The target is the hydrogenase maturation factor HypA from a Chloroflexota bacterium.

Target sequence: MHEGALTEDLFEHVLIHAKEANARRVARVKVTIGALSDATPDSIKFYFDALAPGTLAEGAALEFESAPGLAHCVACNKDVEIDELYAACPDCGAFPLKVTRGNGVYLSSLEVETDEAKHEHIHK

Starting minibinder sequence: PNNDGAARAAMAMRMLHFLFEYLPPSEQAELRRFIEEHRGDQDAIEDKIIEFYRDLMKRLGLQ

Predicted complex (target, then binder):
Amino acid sequence: MHEGALTEDLFEHVLIHAKEANARRVARVKVTIGALSDATPDSIKFYFDALAPGTLAEGAALEFESAPGLAHCVACNKDVEIDELYAACPDCGAFPLKVTRGNGVYLSSLEVETDEAKHEHIHK
Amino acid sequence: PNNDGAARAAMAMRMLHFLFEYLPPSEQAELRRFIEEHRGDQDAIEDKIIEFYRDLMKRLGLQ
């Protein structure tokens, strides 16, 4: 179940960054879902909500956004956007491409509460 | 491990690059056509890539 593993990784990053910020609580987590990933907002929220009880992230609101996939085209010597894992270069038709980004789930930003500041916004 | 689908995709991608280096051009075209015809069906695409890879490895004697 790859959504579960992706969510566990996301969750660990959330807790690490929250602790680095001396957070009392995580209020909001902004998550980028790569366009090449099978993950959905519902699946990520399901696994996150199962992991969060008893932790700094309990009750955190999850917000989702998407990002395009990226691959490197050697023929064009540049990165191109792709919307599926096994795409050809949209500019020259070269195939296959080397996928460089957009096949995962990423932490975009984190909003935490601390004793010294009520809310901090942490960009990743 | 917890990310079997991602590991399979990574493996299939490596196989695909190998195939497009060593397959005859007509077989490369056949595989590419299959992939284009099955856009959105990642499992079918990866099954076909693995099939082509195993067949090529047999022909090369490199099981």
């Amino acid at each position: 179940m790859h959504e579960g593993a992706l969510t566990e990784d996301l969750f660990e990053h959330v807790l690490i960054h929250a602790k680095e910020a001396n957070a009392r609580r995580v209020a909001r987590v902004k998550v980028t879902i790569g366009a090449l990933s099978d993950a959905t907002p519902d699946s990520i929220k399901f696994y996150f909500d199962a992991l969060a009880p008893g932790t700094l992230a309990e009750g955190a609101a999850l917000e989702f956004e998407s990002a395009p996939g990226l691959a490197h085209c050697v023929a064009c010597n540049k990165d191109v956007e792709i919307d599926e894992l096994y795409a050809a270069c949209p500019d020259c038709g070269a195939f296959p491409l080397k996928v460089t980004r957009g096949n995962g789930v990423y932490l975009s930003s984190l909003e935490v509460e601390t004793d010294e500041a009520k809310h901090e916004h942490i960009h990743k | 491990p917890n990310n079997d689908g991602a590991a399979r995709a990574a493996m299939a991608m490596r196989m695909l690059h190998f195939l497009f280096e060593y397959l005859p051009p007509s077989e490369q075209a056949e595989l590419r056509r299959f992939i284009e015809e099955h856009r959105g069906d990642q499992d079918a695409i990866e099954d076909k890539i693995i099939e082509f890879y195993r067949d090529l490895m047999k022909r090369l004697g490199l099981q």

All structures and binding outcomes described here are computational predictions, and none has been measured.

Given R39K, the model expected essentially unaltered binding. R39, in a loop of the binder, lay against the target's E84 and formed a salt bridge with it. Lysine kept both the contact and the bridge, so one long, positively charged side chain seemed to serve as well as the other. The starting design remained the parent.

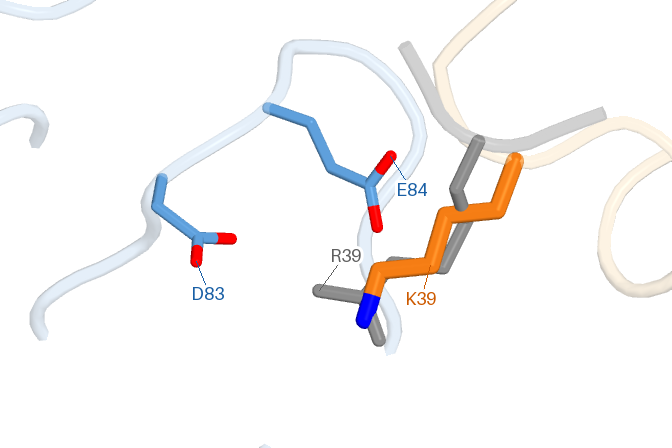
R39K beside target D83 and E84, with the old side chain in gray, the new one in orange and target residues in blue. Throughout, dashed lines are the polar contacts of just the one model drawn; the discussion ignores those that don't recur across predictions.

Think of L16D as a large downgrade to predicted binding. In the parent, L16 on the binder's first helix nestled against the target's Y86, F95 and P96. The variant could not be placed reliably on the target, so its contacts were unknown. Probably a short, charged aspartate was costly to bury among those rings. The edit was dropped.

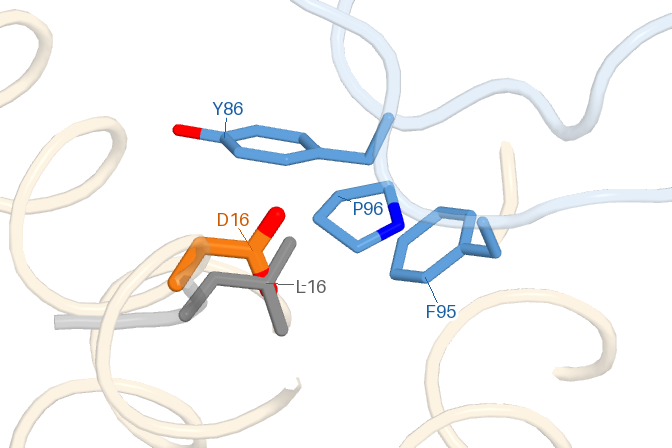
L16D near target Y86, F95 and P96.

The next edit modeled was R39M, and it appeared to enhance binding. Methionine gave up the salt bridge but still touched the target's E84, and it added a contact with Y86. Since lysine had changed little, a flexible nonpolar chain reaching the tyrosine was plausibly worth more than a charge pair, which often contributes little when exposed to water. This variant became the parent.

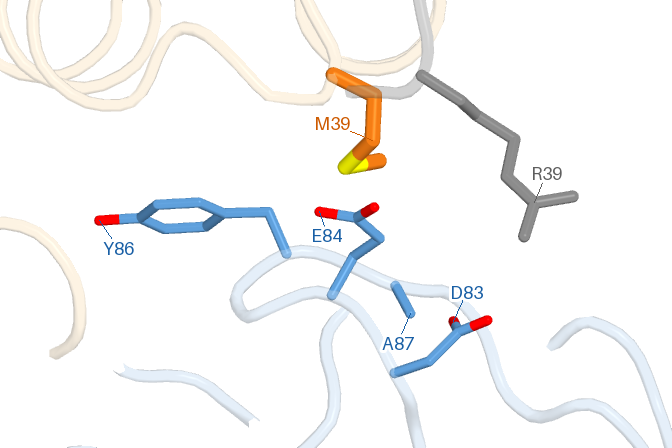
R39M with target D83, E84, Y86 and A87.

With I45L, the model expected diminished binding. Both isoleucine and leucine at this position in the binder's third helix rested against the target's Y86, so the contacts did not explain the loss. The two side chains have the same size but branch at different carbons, and that may have altered the fit. The parent kept I45.

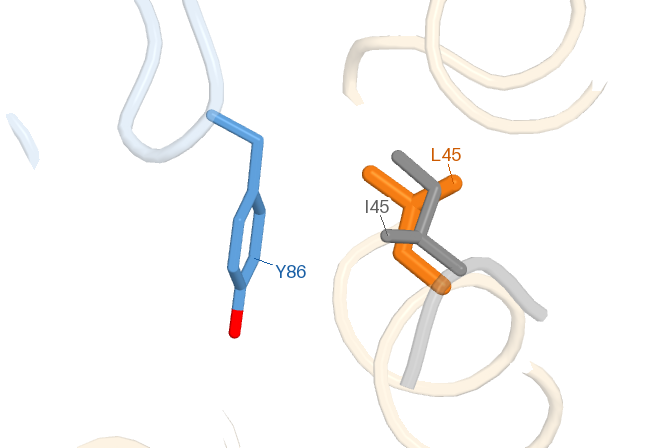
I45L next to target Y86.

A6S/Q42N counted as an upgrade to predicted binding. A6, in the binder's N-terminal loop, had no consistent target contact, and serine only grazed the target's H2. In the third helix, Q42 had touched the target's L85, whereas the shorter asparagine met Y86. More contact around that tyrosine may have helped, but neither edit was tested alone, so neither could take the credit. Both were carried forward.

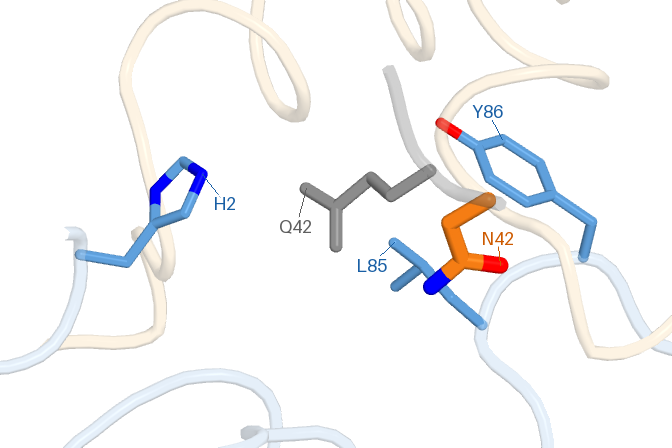
Q42N, from A6S/Q42N, with target H2, L85 and Y86.

When N3S was modeled, it appeared to leave binding about the same. N3, in the binder's N-terminal loop, had brushed the target's Y106, and serine brushed L6 instead. Trading one marginal contact for another suggested that this position was contributing little in this parent. The edit was not kept.

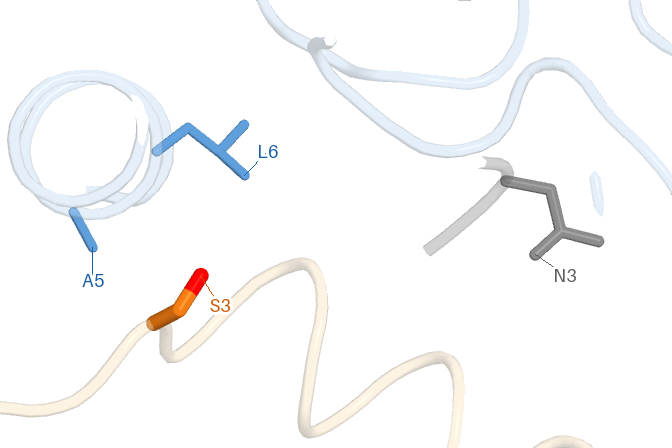
N3S near target A5 and L6, with the old binder superimposed on the new pose.

Given E46Y, the model expected roughly unchanged binding. E46, in the binder's third helix, had leaned on the target's Y86 and hydrogen-bonded to it, while tyrosine made only glancing contact. Elsewhere, the binder's M13 lost the target's L85 and gained V99. The hydrogen bond therefore seemed dispensable, at least with a large replacement and this rearrangement. The parent stayed as it was.

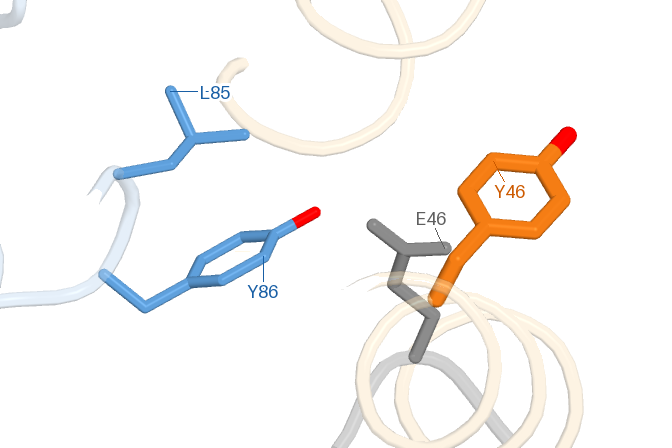
E46Y with target L85 and Y86.

F20Y/I45T amounted to a severe downgrade in predicted binding. The binder's F20, in the first helix, had covered the target's F95 and P96, and I45 had met Y86. The model found no trustworthy placement for the variant. Each edit put a hydroxyl into a largely nonpolar contact, and threonine also removed bulk, but either or both could have been responsible. Both were discarded.

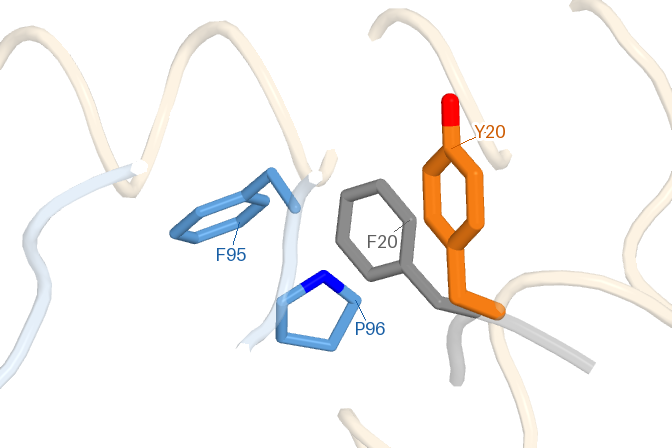
F20Y, from F20Y/I45T, near target F95 and P96, with the variant superimposed on the earlier design's pose.

Modeling G5Q left expected binding much as it had been. G5, in the binder's N-terminal loop, had made a backbone-to-backbone hydrogen bond with the target's N103. Glutamine lost that bond and lay against the target's H2 instead, so the loss and gain may have roughly canceled. Glycine was retained.

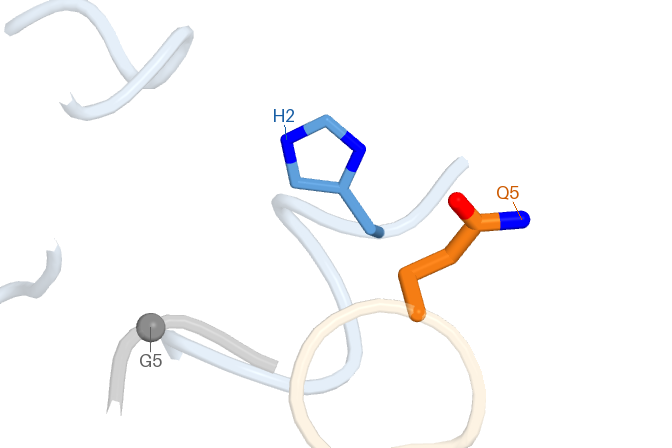
G5Q beside target H2, with the old binder overlaid on the new pose.

For H17K, the model expected greatly diminished binding. H17, on the binder's first helix, had sat against the target's P96 and hydrogen-bonded to the backbone of L97. The variant had no dependable bound arrangement. Lysine can also donate hydrogen bonds, but its flexible, charged chain probably could not reproduce the geometry of a compact ring, and the target's nearby K98 may have repelled it. H17 stayed.

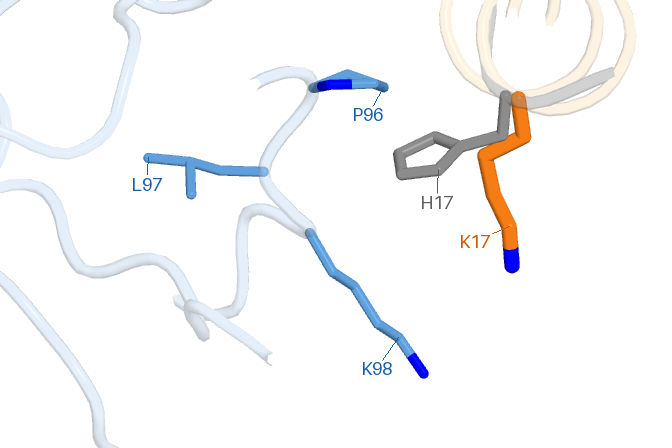
H17K near target P96, L97 and K98, with the variant overlaid on the earlier design's pose.

Think of L16E as a steep drop in predicted binding. The binder's L16 had fitted against the target's Y86, F95 and P96, and with glutamate the model could not settle on a complex. Glutamate is one carbon longer than aspartate yet fared similarly, which suggested that the trouble was charge on a hydrophobic patch more than reach. The parent kept leucine.

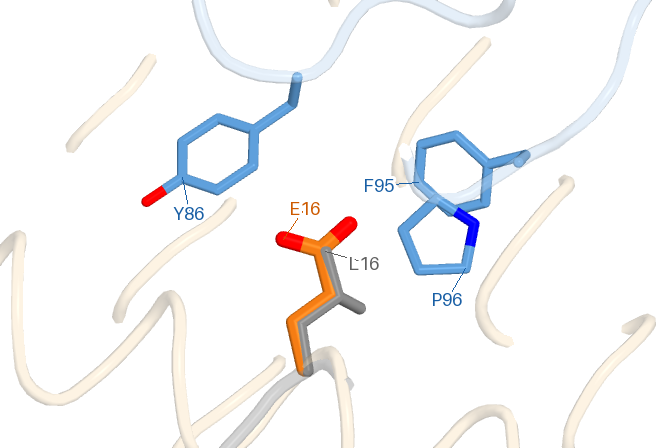
L16E near target Y86, F95 and P96, with the variant placed on the earlier design's pose.

In the model, P1A appeared to leave binding largely unaffected. Neither proline nor alanine at the binder's first position held a lasting contact with the target, as might be expected of a loose chain end. The edit was not adopted.

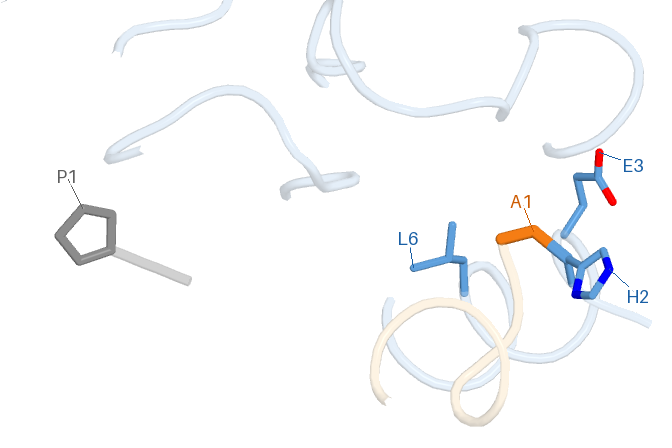
P1A with target H2, E3 and L6, the old binder being superimposed on the new pose.

Given E46D, the model expected much weaker binding. The contact and hydrogen bond between the binder's E46 and the target's Y86 gave way to a complex too uncertain to interpret. Losing the bond was an incomplete explanation, because E46Y had lost it without penalty. Perhaps the shorter aspartate held its charge in an awkward place, or its poorer helix-forming tendency disturbed the third helix. E46 was retained.

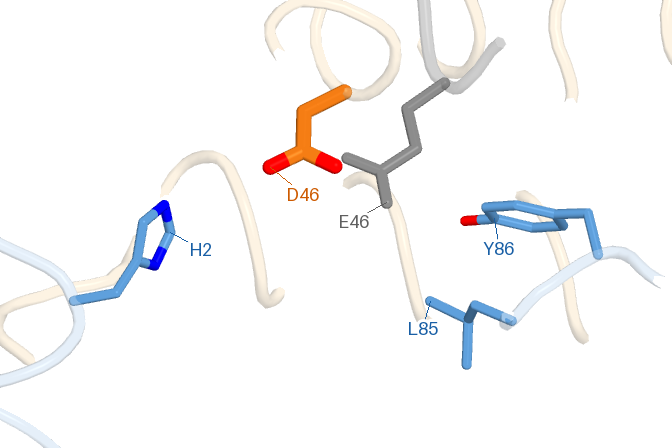
E46D with target H2, L85 and Y86, the variant being overlaid on the earlier design's pose.

D4F registered as an upgrade to predicted binding. D4, in the binder's N-terminal loop, had only skimmed the target's N103. Phenylalanine settled against the target's L6, D9, L10, H13 and V105, and its backbone hydrogen-bonded to that of V105. The binder's N2 also gained a backbone-to-backbone bond with the target's L107, while N3 came to rest on Y106. The ring seemed to anchor the loop against a target helix, letting the backbone pair with the neighboring strand. This variant became the parent.

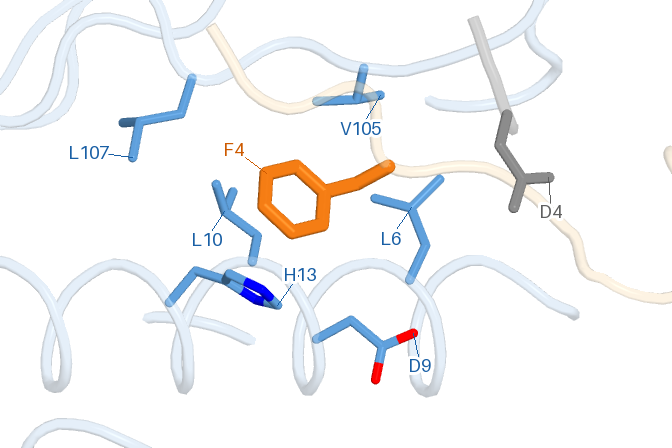
D4F among target L6, D9, L10, H13, V105 and L107, with the old binder superimposed on the new pose.

G5V was modeled next and appeared to strengthen binding. In the parent carrying F4, the binder's G5 only lightly touched the target's L6 and G104, whereas valine made firm contact with N103. Valine also favors an extended backbone and may have steadied the strand-like pairing. Glutamine had been neutral here, but it was tried before F4 was present, so the two were not directly comparable. G5V was carried forward.

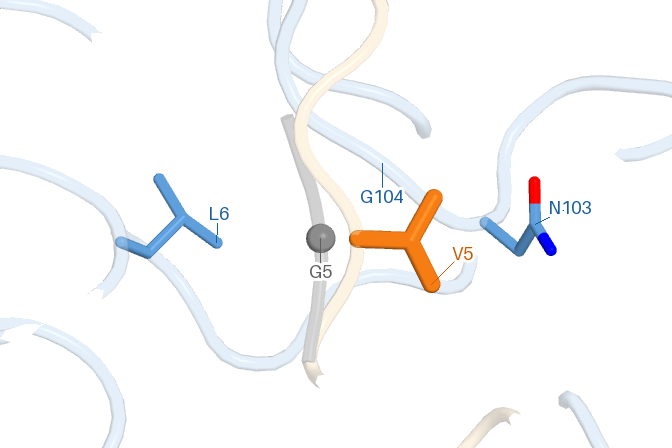
G5V with target L6, N103 and G104.

With N3P/H17Y, the model expected diminished binding. Proline kept the binder N3's contact with the target's Y106 and added G104. Tyrosine met the target's L97 and K98, but lost H17's contact with P96 and its hydrogen bond to the L97 backbone. Elsewhere, the binder's M13 gained the target's N103, and N42 gained L85. The added contacts may not have offset what histidine had provided, or proline may have strained the paired backbone; this variant could not separate the two. Neither edit was kept.

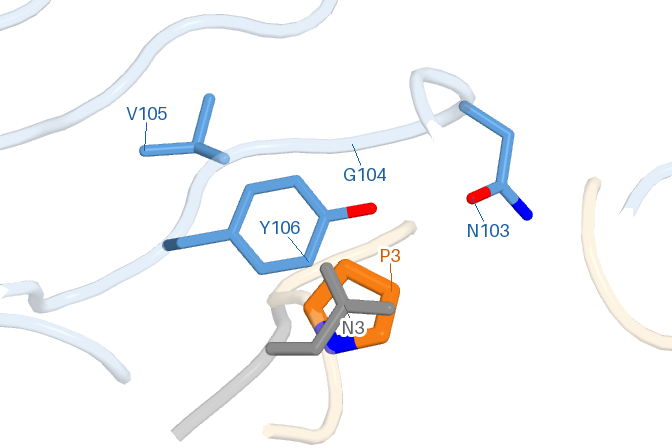
N3P, from N3P/H17Y, with target N103, G104, V105 and Y106.

The best design overall carried D4F/G5V/A6S/R39M/Q42N. It had a confidently modeled interface and was predicted to bind far better than the starting design.

Final sequence: PNNFVSARAAMAMRMLHFLFEYLPPSEQAELRRFIEEHMGDNDAIEDKIIEFYRDLMKRLGLQ

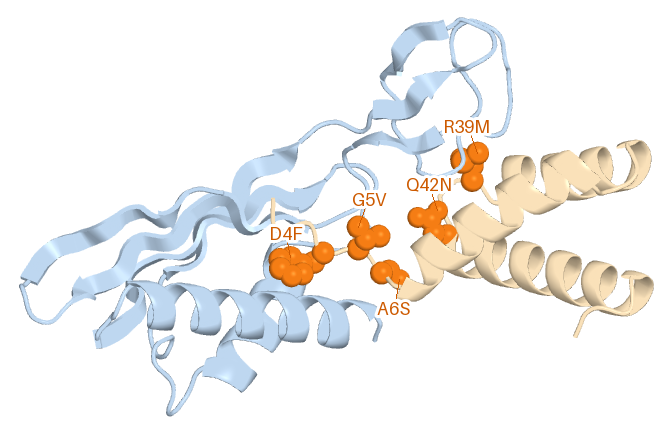
The whole final complex, with the target in pale blue, the binder in pale orange and side chains that differ from the start as orange spheres.

The predictions favored a binder that held two regions of HypA. The first was the target loop bearing Y86, F95 and P96. Binder M13, L16, M39, N42, I45, E46 and I49 surrounded Y86, while L16, F20, R32 and I35 met F95. Here the model preferred nonpolar leucine at 16, isoleucine over leucine at 45, and methionine over a positive charge at 39. It favored histidine at 17, touching the target's P96 and bonding to the L97 backbone, and accepted glutamate or tyrosine at 46. S6 and N42 were supported only as a pair.

The second region was the target's first helix and the strand from V105 to L107. There the predictions favored an aromatic ring at binder position 4, valine at 5, and a backbone able to pair with the strand through positions 2 and 4.

The changes to avoid, by these predictions, were above all an acidic side chain at binder position 16, lysine at 17, aspartate at 46 and the F20Y/I45T pair, with plain but smaller penalties for I45L and N3P/H17Y.